# Side-chain swaps in a nanobody against a bacterial host attachment protein

The site on this target, a host attachment protein from a Deltaproteobacteria bacterium, poses a mixed chemical problem. A strand offers backbone groups for hydrogen bonding, while the neighboring helices present hydrophobic side chains among charged ones. A binder has to cover the nonpolar surface without leaving buried polar groups unpaired.

Target sequence: MEKNIGLWVDHSKAYLVTLKAKSETRTRFDAEIDSERTASYGSADRSPEKKVERRRINQLKEWYSELIKAISSADRIYIFGPGKAKNELLIAIEEDEAIASKVVGVEAADAMTENQMAARVRSFYGKEDSMTVPAYRRPPGA

Starting nanobody (VHH) sequence: QVQLVETGGGLVQPGGSLRLSCTASGFISDVDSMTWYRQAPGKQRELVAVIIIITDKPNYTDSVRGRFTISRDNTKNMVYLQMNSLKPEDTAVYYCNVNFGSSWGQGTQVTVSS

Structure prediction before any mutation:
Amino acid sequence: MEKNIGLWVDHSKAYLVTLKAKSETRTRFDAEIDSERTASYGSADRSPEKKVERRRINQLKEWYSELIKAISSADRIYIFGPGKAKNELLIAIEEDEAIASKVVGVEAADAMTENQMAARVRSFYGKEDSMTVPAYRRPPGA
Amino acid sequence: QVQLVETGGGLVQPGGSLRLSCTASGFISDVDSMTWYRQAPGKQRELVAVIIIITDKPNYTDSVRGRFTISRDNTKNMVYLQMNSLKPEDTAVYYCNVNFGSSWGQGTQVTVSS
């Protein structure tokens, strides 16, 4: 059976929705990235070197590496979320052609609940059951 | 708000070709991928083709790989699906989507029949 996933991702967390046959599972990941802390400027602990930025870059690389491991067994991959994290993850995925060839969508999305995330993933793959799919497929205002 | 209009469908014989077009109107921002779906009678909607904007890479479902080509025109906010070597199994209503979460259009009917 084909394993279809959706991954909502930002710089602090991700939610993986896995669809296989009629089964759905959900997994949460939390990033261990130092807060950039715009407040770091307020705390005056500012290095003129780029060590702070390099540390954050390395933490983001580790974050994306963790997510890539979690999605590597999928047959199709849909990535969505706010901001730049989805695009940064896509760039990291491109280093592995076997995984990159499975990406079938990348889309901007605002913050949303886990239920909304799962519904969006089901809709993206057309996997709504008959009780949750609009039976008529009428466009609004048609 | 984005409205999508699919055109280019029709009746064609097996082995024939069609070119579908998707025109997006309204406000379009942050388009990261463009997709074509299809839905045959009595079946769930399935992905057909996608183009990922950042990488400019297409991807296809296995049943159409090598026969269909997705492309886009950056200057006109249009996406295309060139369908060659059409088979009866390709008969469906085809839909495009350029910013998931938007409304779906009416689609365009493709019928492959002798």
């Amino acid at each position: 059976m084909e394993k279809n996933i959706g991954l909502w991702v930002d710089h602090s967390k991700a939610y993986l929705v896995t669809l296989k046959a009629k089964s759905e599972t959900r997994t949460r990941f939390d990033a261990e990235i130092d807060s950039e802390r715009t407040a770091s400027y307020g705390s005056a602990d500012r290095s003129p070197e780029k060590k702070v930025e390099r540390r954050r870059i390395n933490q983001l690389k580790e974050w994306y590496s963790e997510l890539i491991k979690a999605i590597s067994s999928a047959d199709r991959i849909y990535i969505f979320g706010p901001g730049k994290a989805k695009n940064e993850l896509l760039i990291a995925i491109e280093e592995d052609e076997a995984i990159a060839s499975k990406v079938v969508g990348v889309e901007a999305a605002d913050a949303m609940t886990e239920n909304q995330m799962a519904a969006r993933v089901r809709s993206f793959y057309g996997k709504e059951d008959s009780m949750t799919v609009p039976a008529y497929r009428r466009p609004p205002g048609a | 708000q984005v409205q999508l209009v699919e055109t280019g469908g029709g009746l064609v014989q097996p082995g024939g070709s069609l070119r579908l077009s998707c025109t997006a109107s309204g406000f379009i921002s942050d388009v990261d991928s463009m997709t074509w779906y299809r839905q045959a009678p009595g079946k769930q909607r399935e992905l057909v083709a996608v183009i990922i904007i950042i990488t400019d890479k297409p991807n296809y479902t296995d049943s159409v790989r090598g026969r269909f080509t997705i492309s886009r025109d950056n200057t006109k906010n249009m996406v295309y699906l060139q369908m060659n070597s059409l088979k009866p199994e390709d008969t469906a209503v085809y839909y495009c989507n350029v910013n998931f979460g938007s409304s779906w259009g009416q689609g365009t009917q493709v019928t492959v029949s002798s």

All complexes here are models, and every binding outcome is a prediction drawn from them rather than a measurement. Residues are numbered sequentially along each chain, not by an antibody convention.

In the starting model, the binder's CDR1 lies along the target strand at V106 to A108, and CDR2 reaches the helix bearing L90 and E94. CDR3 and several framework residues meet the region around target F124. Each candidate is made from, and compared with, the best design so far, called the parent. Swaps always refer to binder residues.

## 1. T55H

In CDR2, T55 rests against target L90 and E94. Replacing it with histidine is strongly disfavored by the calculation.

The candidate has no reliably modeled binding position, so its contacts are unknown. An imidazole ring may be too bulky for a spot so close to the helix. The starting design remains the parent.

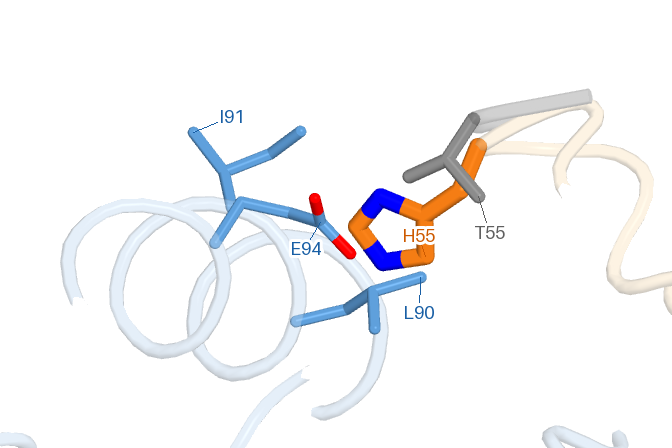
T55H overlaid on the parent's pose near target L90, I91 and E94, with the old side chain in gray, the new one in orange and target residues in blue. In every panel, a dashed line is a polar contact in that particular model; some don't hold up in repeat predictions, and the text doesn't count them.

## 2. S33P

S33, in CDR1, hydrogen-bonds to the backbone of target V106, partly through its own backbone. Proline here is predicted to weaken binding greatly.

The model settles on no dependable complex. Proline has neither a backbone NH nor a hydroxyl, and its ring restricts the chain, so it probably pairs poorly with the target strand. The swap is dropped.

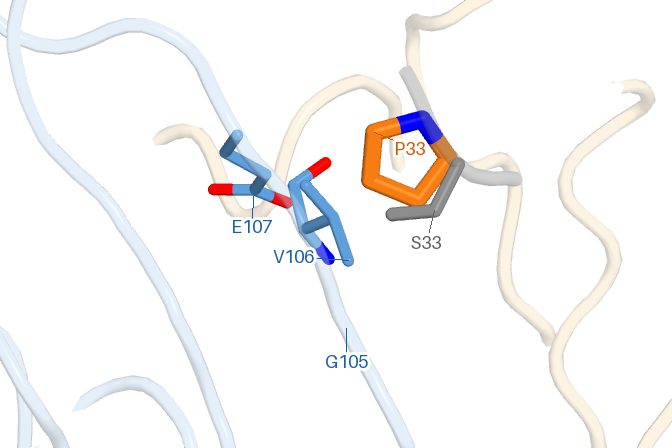
S33P overlaid on the parent's pose beside target G105, V106 and E107.

## 3. I54L

The CDR2 residue I54 lies against target L90, and leucine moves its side-chain branch one carbon outward. This candidate ranks far lower than the parent.

Its placement on the target is uncertain, and the contacts do not explain so large a response to so conservative a swap. The parent is unchanged.

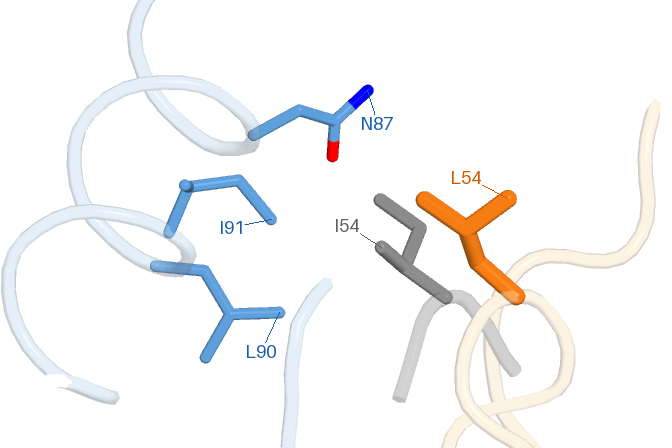
I54L overlaid on the parent's pose near target N87, L90 and I91.

## 4. D32E and I54L

D32, in CDR1, forms a salt bridge with target K86, touches V106 and E107, and hydrogen-bonds to the backbone of A108. It is lengthened to glutamate, while I54, next to target L90, again becomes leucine. The predicted effect is strongly negative.

No trustworthy pose emerges, and neither swap is kept. Because I54L alone fares similarly on this parent, the result says little about glutamate at position 32.

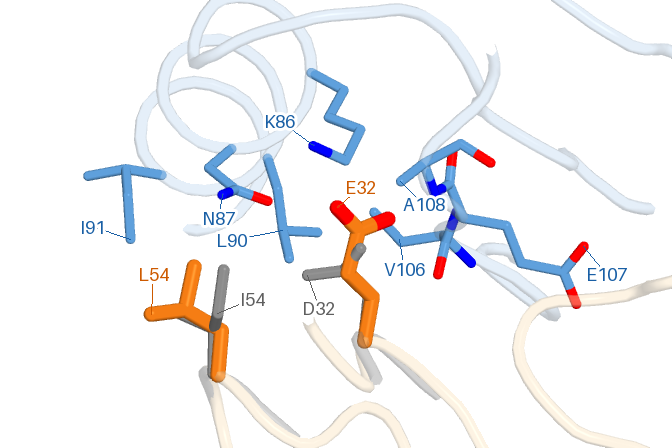
D32E and I54L overlaid on the parent's pose, with target K86, N87, L90, I91, V106, E107 and A108.

## 5. S33N and T35M

Two CDR1 residues grow: S33, bonded to the backbone of target V106, becomes asparagine, and T35, which has no consistent target contact, becomes methionine. Together they are expected to hurt considerably.

The binder cannot be placed with confidence. Extra bulk beside the target strand is a possible cause, but this candidate cannot separate the two swaps. Both are discarded.

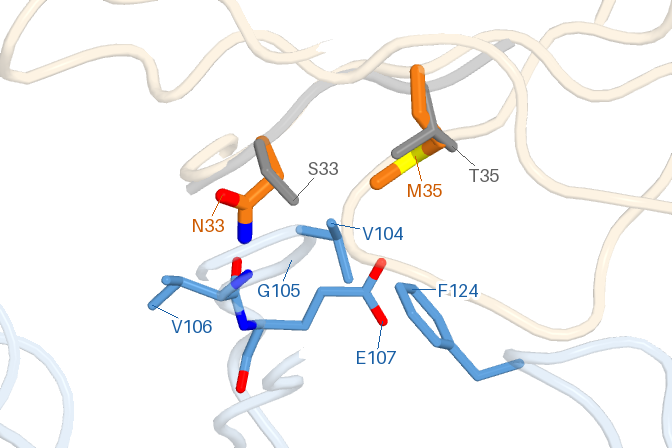
S33N and T35M overlaid on the parent's pose near target V104 to E107 and F124.

## 6. K57R

K57, in CDR2, leans on target E94 and forms salt bridges with E94 and E97. Arginine in its place is favored by the calculation.

R57 keeps the bridges to both glutamates and also touches target A100. Its broad guanidinium group can donate hydrogen bonds in several directions, which may span neighboring carboxylates better than lysine's single amine. This candidate becomes the parent.

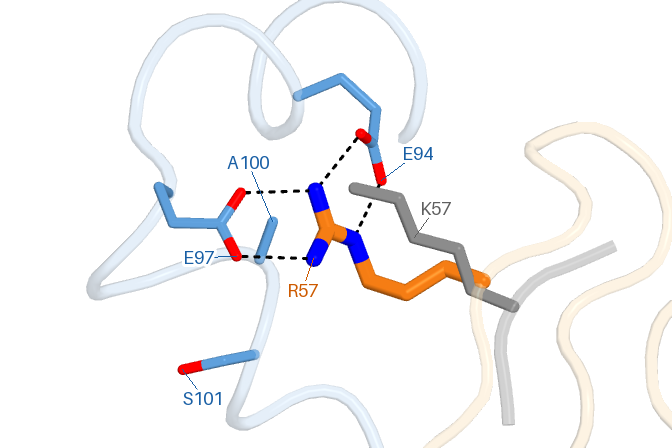
K57R with target E94, E97, A100 and S101.

## 7. S33N

In the new parent, S33 still hydrogen-bonds to the backbone of target V106. With asparagine as the only swap, the candidate ranks much lower.

The modeled complex is unreliable, but S33N is evidently damaging in the calculation without T35M. Its amide may need more room, or a different bonding geometry, than serine's hydroxyl. Serine stays.

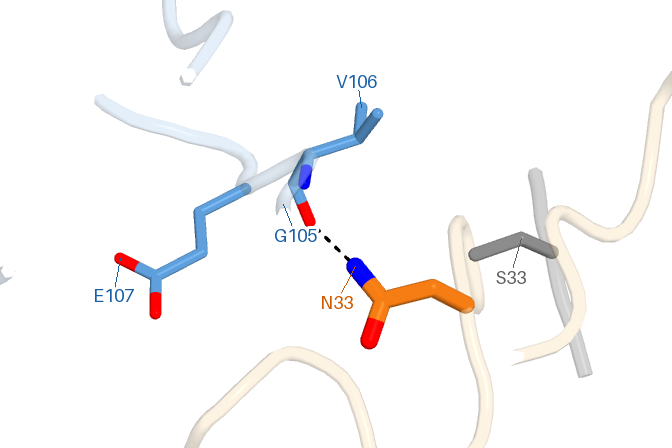
S33N beside target G105, V106 and E107.

## 8. I52E

I52, in CDR2, sits against a hydrophobic patch formed by target L90, V103 and V106. Glutamate is predicted to weaken binding severely.

No credible bound arrangement is found. A carboxylate here would probably give up its water without gaining a positive partner, while also sacrificing isoleucine's nonpolar contact. The parent keeps I52.

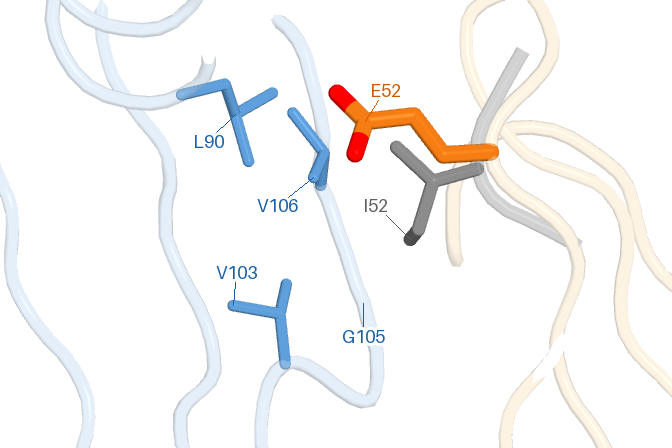
I52E overlaid on the parent's pose among target L90, V103, G105 and V106.

## 9. R57F and F100R

R57, which pairs with target E94 and E97 and touches A100, becomes phenylalanine. F100, in CDR3, whose backbone hydrogen-bonds to target E107, becomes arginine. The calculation heavily disfavors the combination.

The pose is too uncertain to interpret. Phenylalanine cannot form the salt bridges, and arginine may be unwelcome near target R120, but either swap could be responsible. Neither is carried forward.

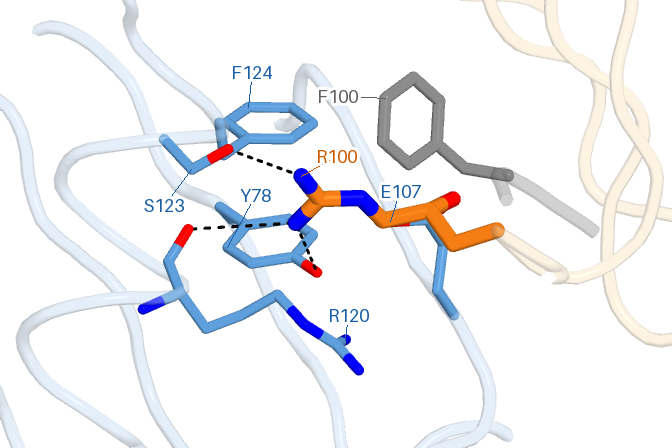
F100R with target Y78, E107, R120, S123 and F124.

## 10. I54L

Leucine is tried again at position 54, now in the parent carrying R57, where I54 touches target N87. The predicted effect is positive.

L54 contacts N87, L90 and I91, suggesting that its forked end covers more of the helix face. Yet the same swap ranks far lower in candidate 3, whose parent differs only by K57R. Arginine may position CDR2 to suit leucine, or the calculation may be sensitive to small changes, and the contacts cannot decide between these. I54L joins the parent.

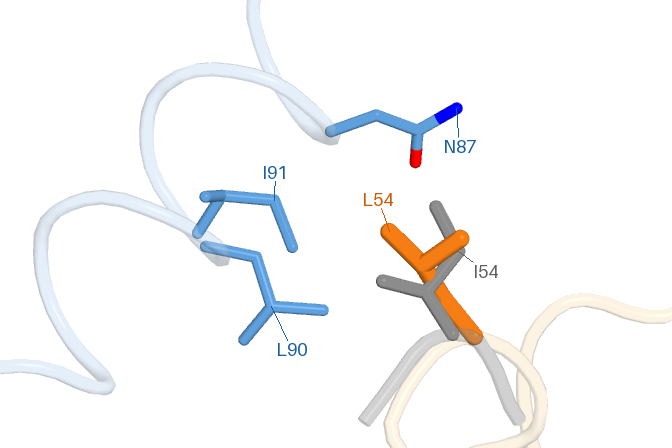
I54L against target N87, L90 and I91.

## 11. S33N

With L54 and R57 in place, S33 is bonded to the backbone of target V106 as in the starting design. Asparagine is expected to hurt badly.

This time the complex can be interpreted. N33 retains a hydrogen bond to V106, but the backbone-to-backbone pairing disappears and the binder shifts. Binder F100 gains contact with target G105, while D32 leaves V106, and framework Y37 and R45 lose their hydrogen bonds to the backbones of target F124 and S123. A poor local fit thus appears to disturb distant contacts. The swap is not adopted.

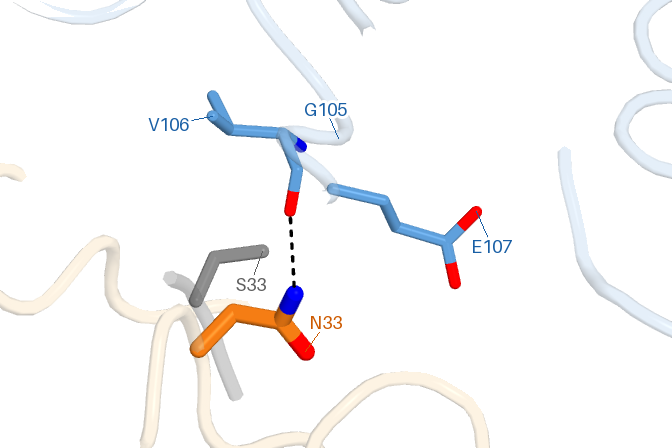
S33N next to target G105, V106 and E107.

## 12. S33T and T55V

S33, paired with the backbone of target V106, gains a methyl group to become threonine. T55, which in this parent touches target E94, trades its hydroxyl for a methyl to become valine. The pair is predicted to strengthen binding.

T33 hydrogen-bonds to the V106 backbone and contacts E107, though without the backbone-to-backbone pairing. V55 touches both L90 and E94. Elsewhere, binder D32, L47 and I52 lose contact with target V106, Y125 and G105, respectively.

Both swaps add nonpolar surface with little change in size, which may improve the fit, although neither can be credited alone. Both pass into the parent.

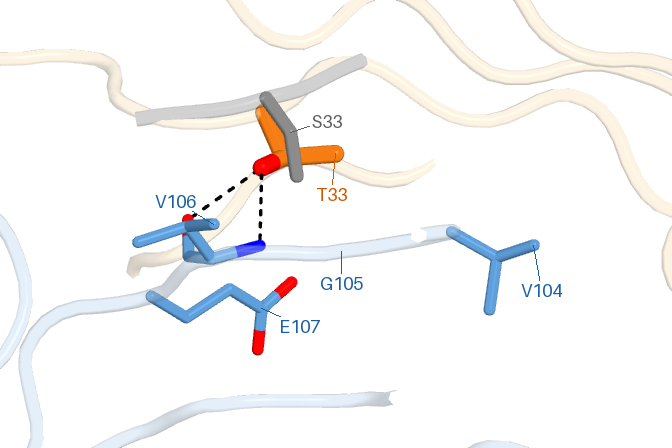
S33T alongside target V104, G105, V106 and E107.

## 13. T33L

T33 hydrogen-bonds to the backbone of target V106 and rests on E107. With leucine there, the predicted effect is large and negative.

The candidate has no well-defined pose. Leucine is bigger and lacks a hydroxyl. Taken with the proline and asparagine results, this suggests that the position needs a compact hydroxyl-bearing residue. Threonine is retained.

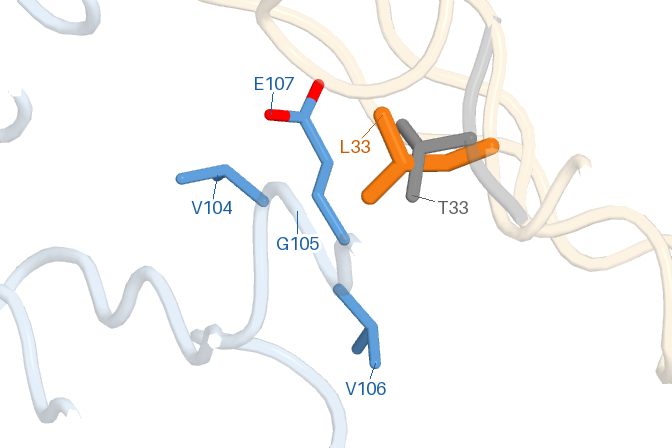
T33L overlaid on the parent's pose beside target V104, G105, V106 and E107.

## 14. V50T and V55A

Two CDR2 valines change: V50, against target V104, becomes threonine, and V55, against L90 and E94, becomes alanine. The candidate ranks lower.

T50 still touches V104 and adds a hydrogen bond to its backbone, whereas A55 only grazes L90 and E94. Binder I52 regains target G105, but Y37 no longer lies against F124, and hydrogen bonds from Q44 to S130 and from N59 to the V103 backbone are lost.

The new bond apparently does not compensate, though the cost could come from shrinking position 55, making position 50 polar, or both. The valines stay.

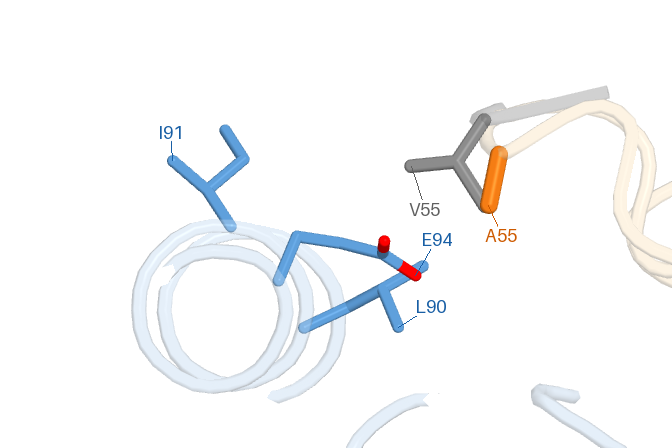
V55A with target L90, I91 and E94.

## 15. F100V

In this parent, F100 of CDR3 makes no persistent contact with the target. Replacing it with valine is expected to help.

V100 forms a backbone hydrogen bond to target E107 and nestles against R120 and F124. Binder N99 gains a hydrogen bond to the A108 backbone, while D32 loses its own and returns to V106. The binder's Q44 bond to target S130 and I52 contact with V106 also disappear. The smaller side chain probably lets CDR3 settle closer to the target. The swap is kept.

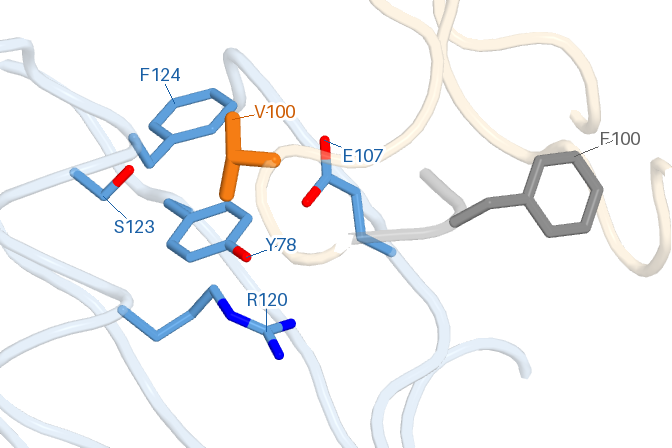
F100V, with the old binder overlaid on the new pose, near target Y78, E107, R120, S123 and F124.

## The final design and what the target wants

The best design overall is candidate 15, carrying S33T, I54L, T55V, K57R and F100V. It ranks far higher than the starting nanobody, and its interface is predicted with confidence.

Final sequence: QVQLVETGGGLVQPGGSLRLSCTASGFISDVDTMTWYRQAPGKQRELVAVIIILVDRPNYTDSVRGRFTISRDNTKNMVYLQMNSLKPEDTAVYYCNVNVGSSWGQGTQVTVSS

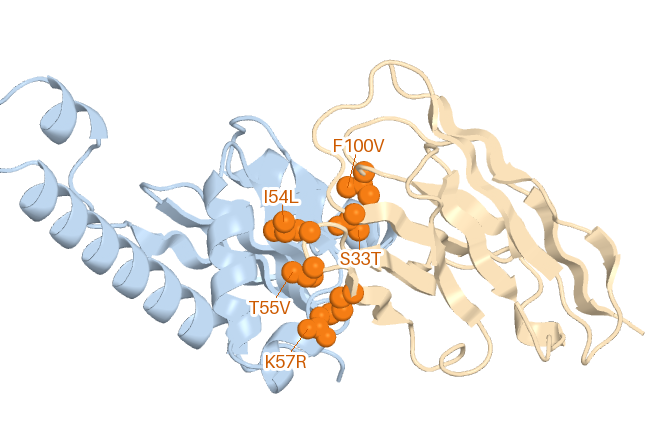
The final complex, with the target in pale blue, the binder in pale orange and side chains that differ from the start as orange spheres.

Along the target strand, the predictions favor a small hydroxyl-bearing residue at binder position 33, bonded to the V106 backbone. In CDR3, they prefer compact valine to phenylalanine at 100, against target R120 and F124, with N99 reaching the A108 backbone.

CDR2 does best with aliphatic side chains: V50 and I52 over target V103 and V104, and L54 and V55 on the helix around L90. The advantage of L54 appears only with R57 present. Arginine is the preferred residue tried at 57, facing target E94 and E97.

Binder Y37, R45 and L47 hold the region around target F124, with R45 also pairing with E128, and N59 bonds to the S101 backbone. These residues are never varied, so their preferences are untested.

The predictions argue against proline, asparagine or leucine at 33, glutamate at 52 and histidine at 55. Removing the charge at 57, adding one at 100, making 50 polar and shrinking 55 are also suspect, though each is seen only alongside another swap.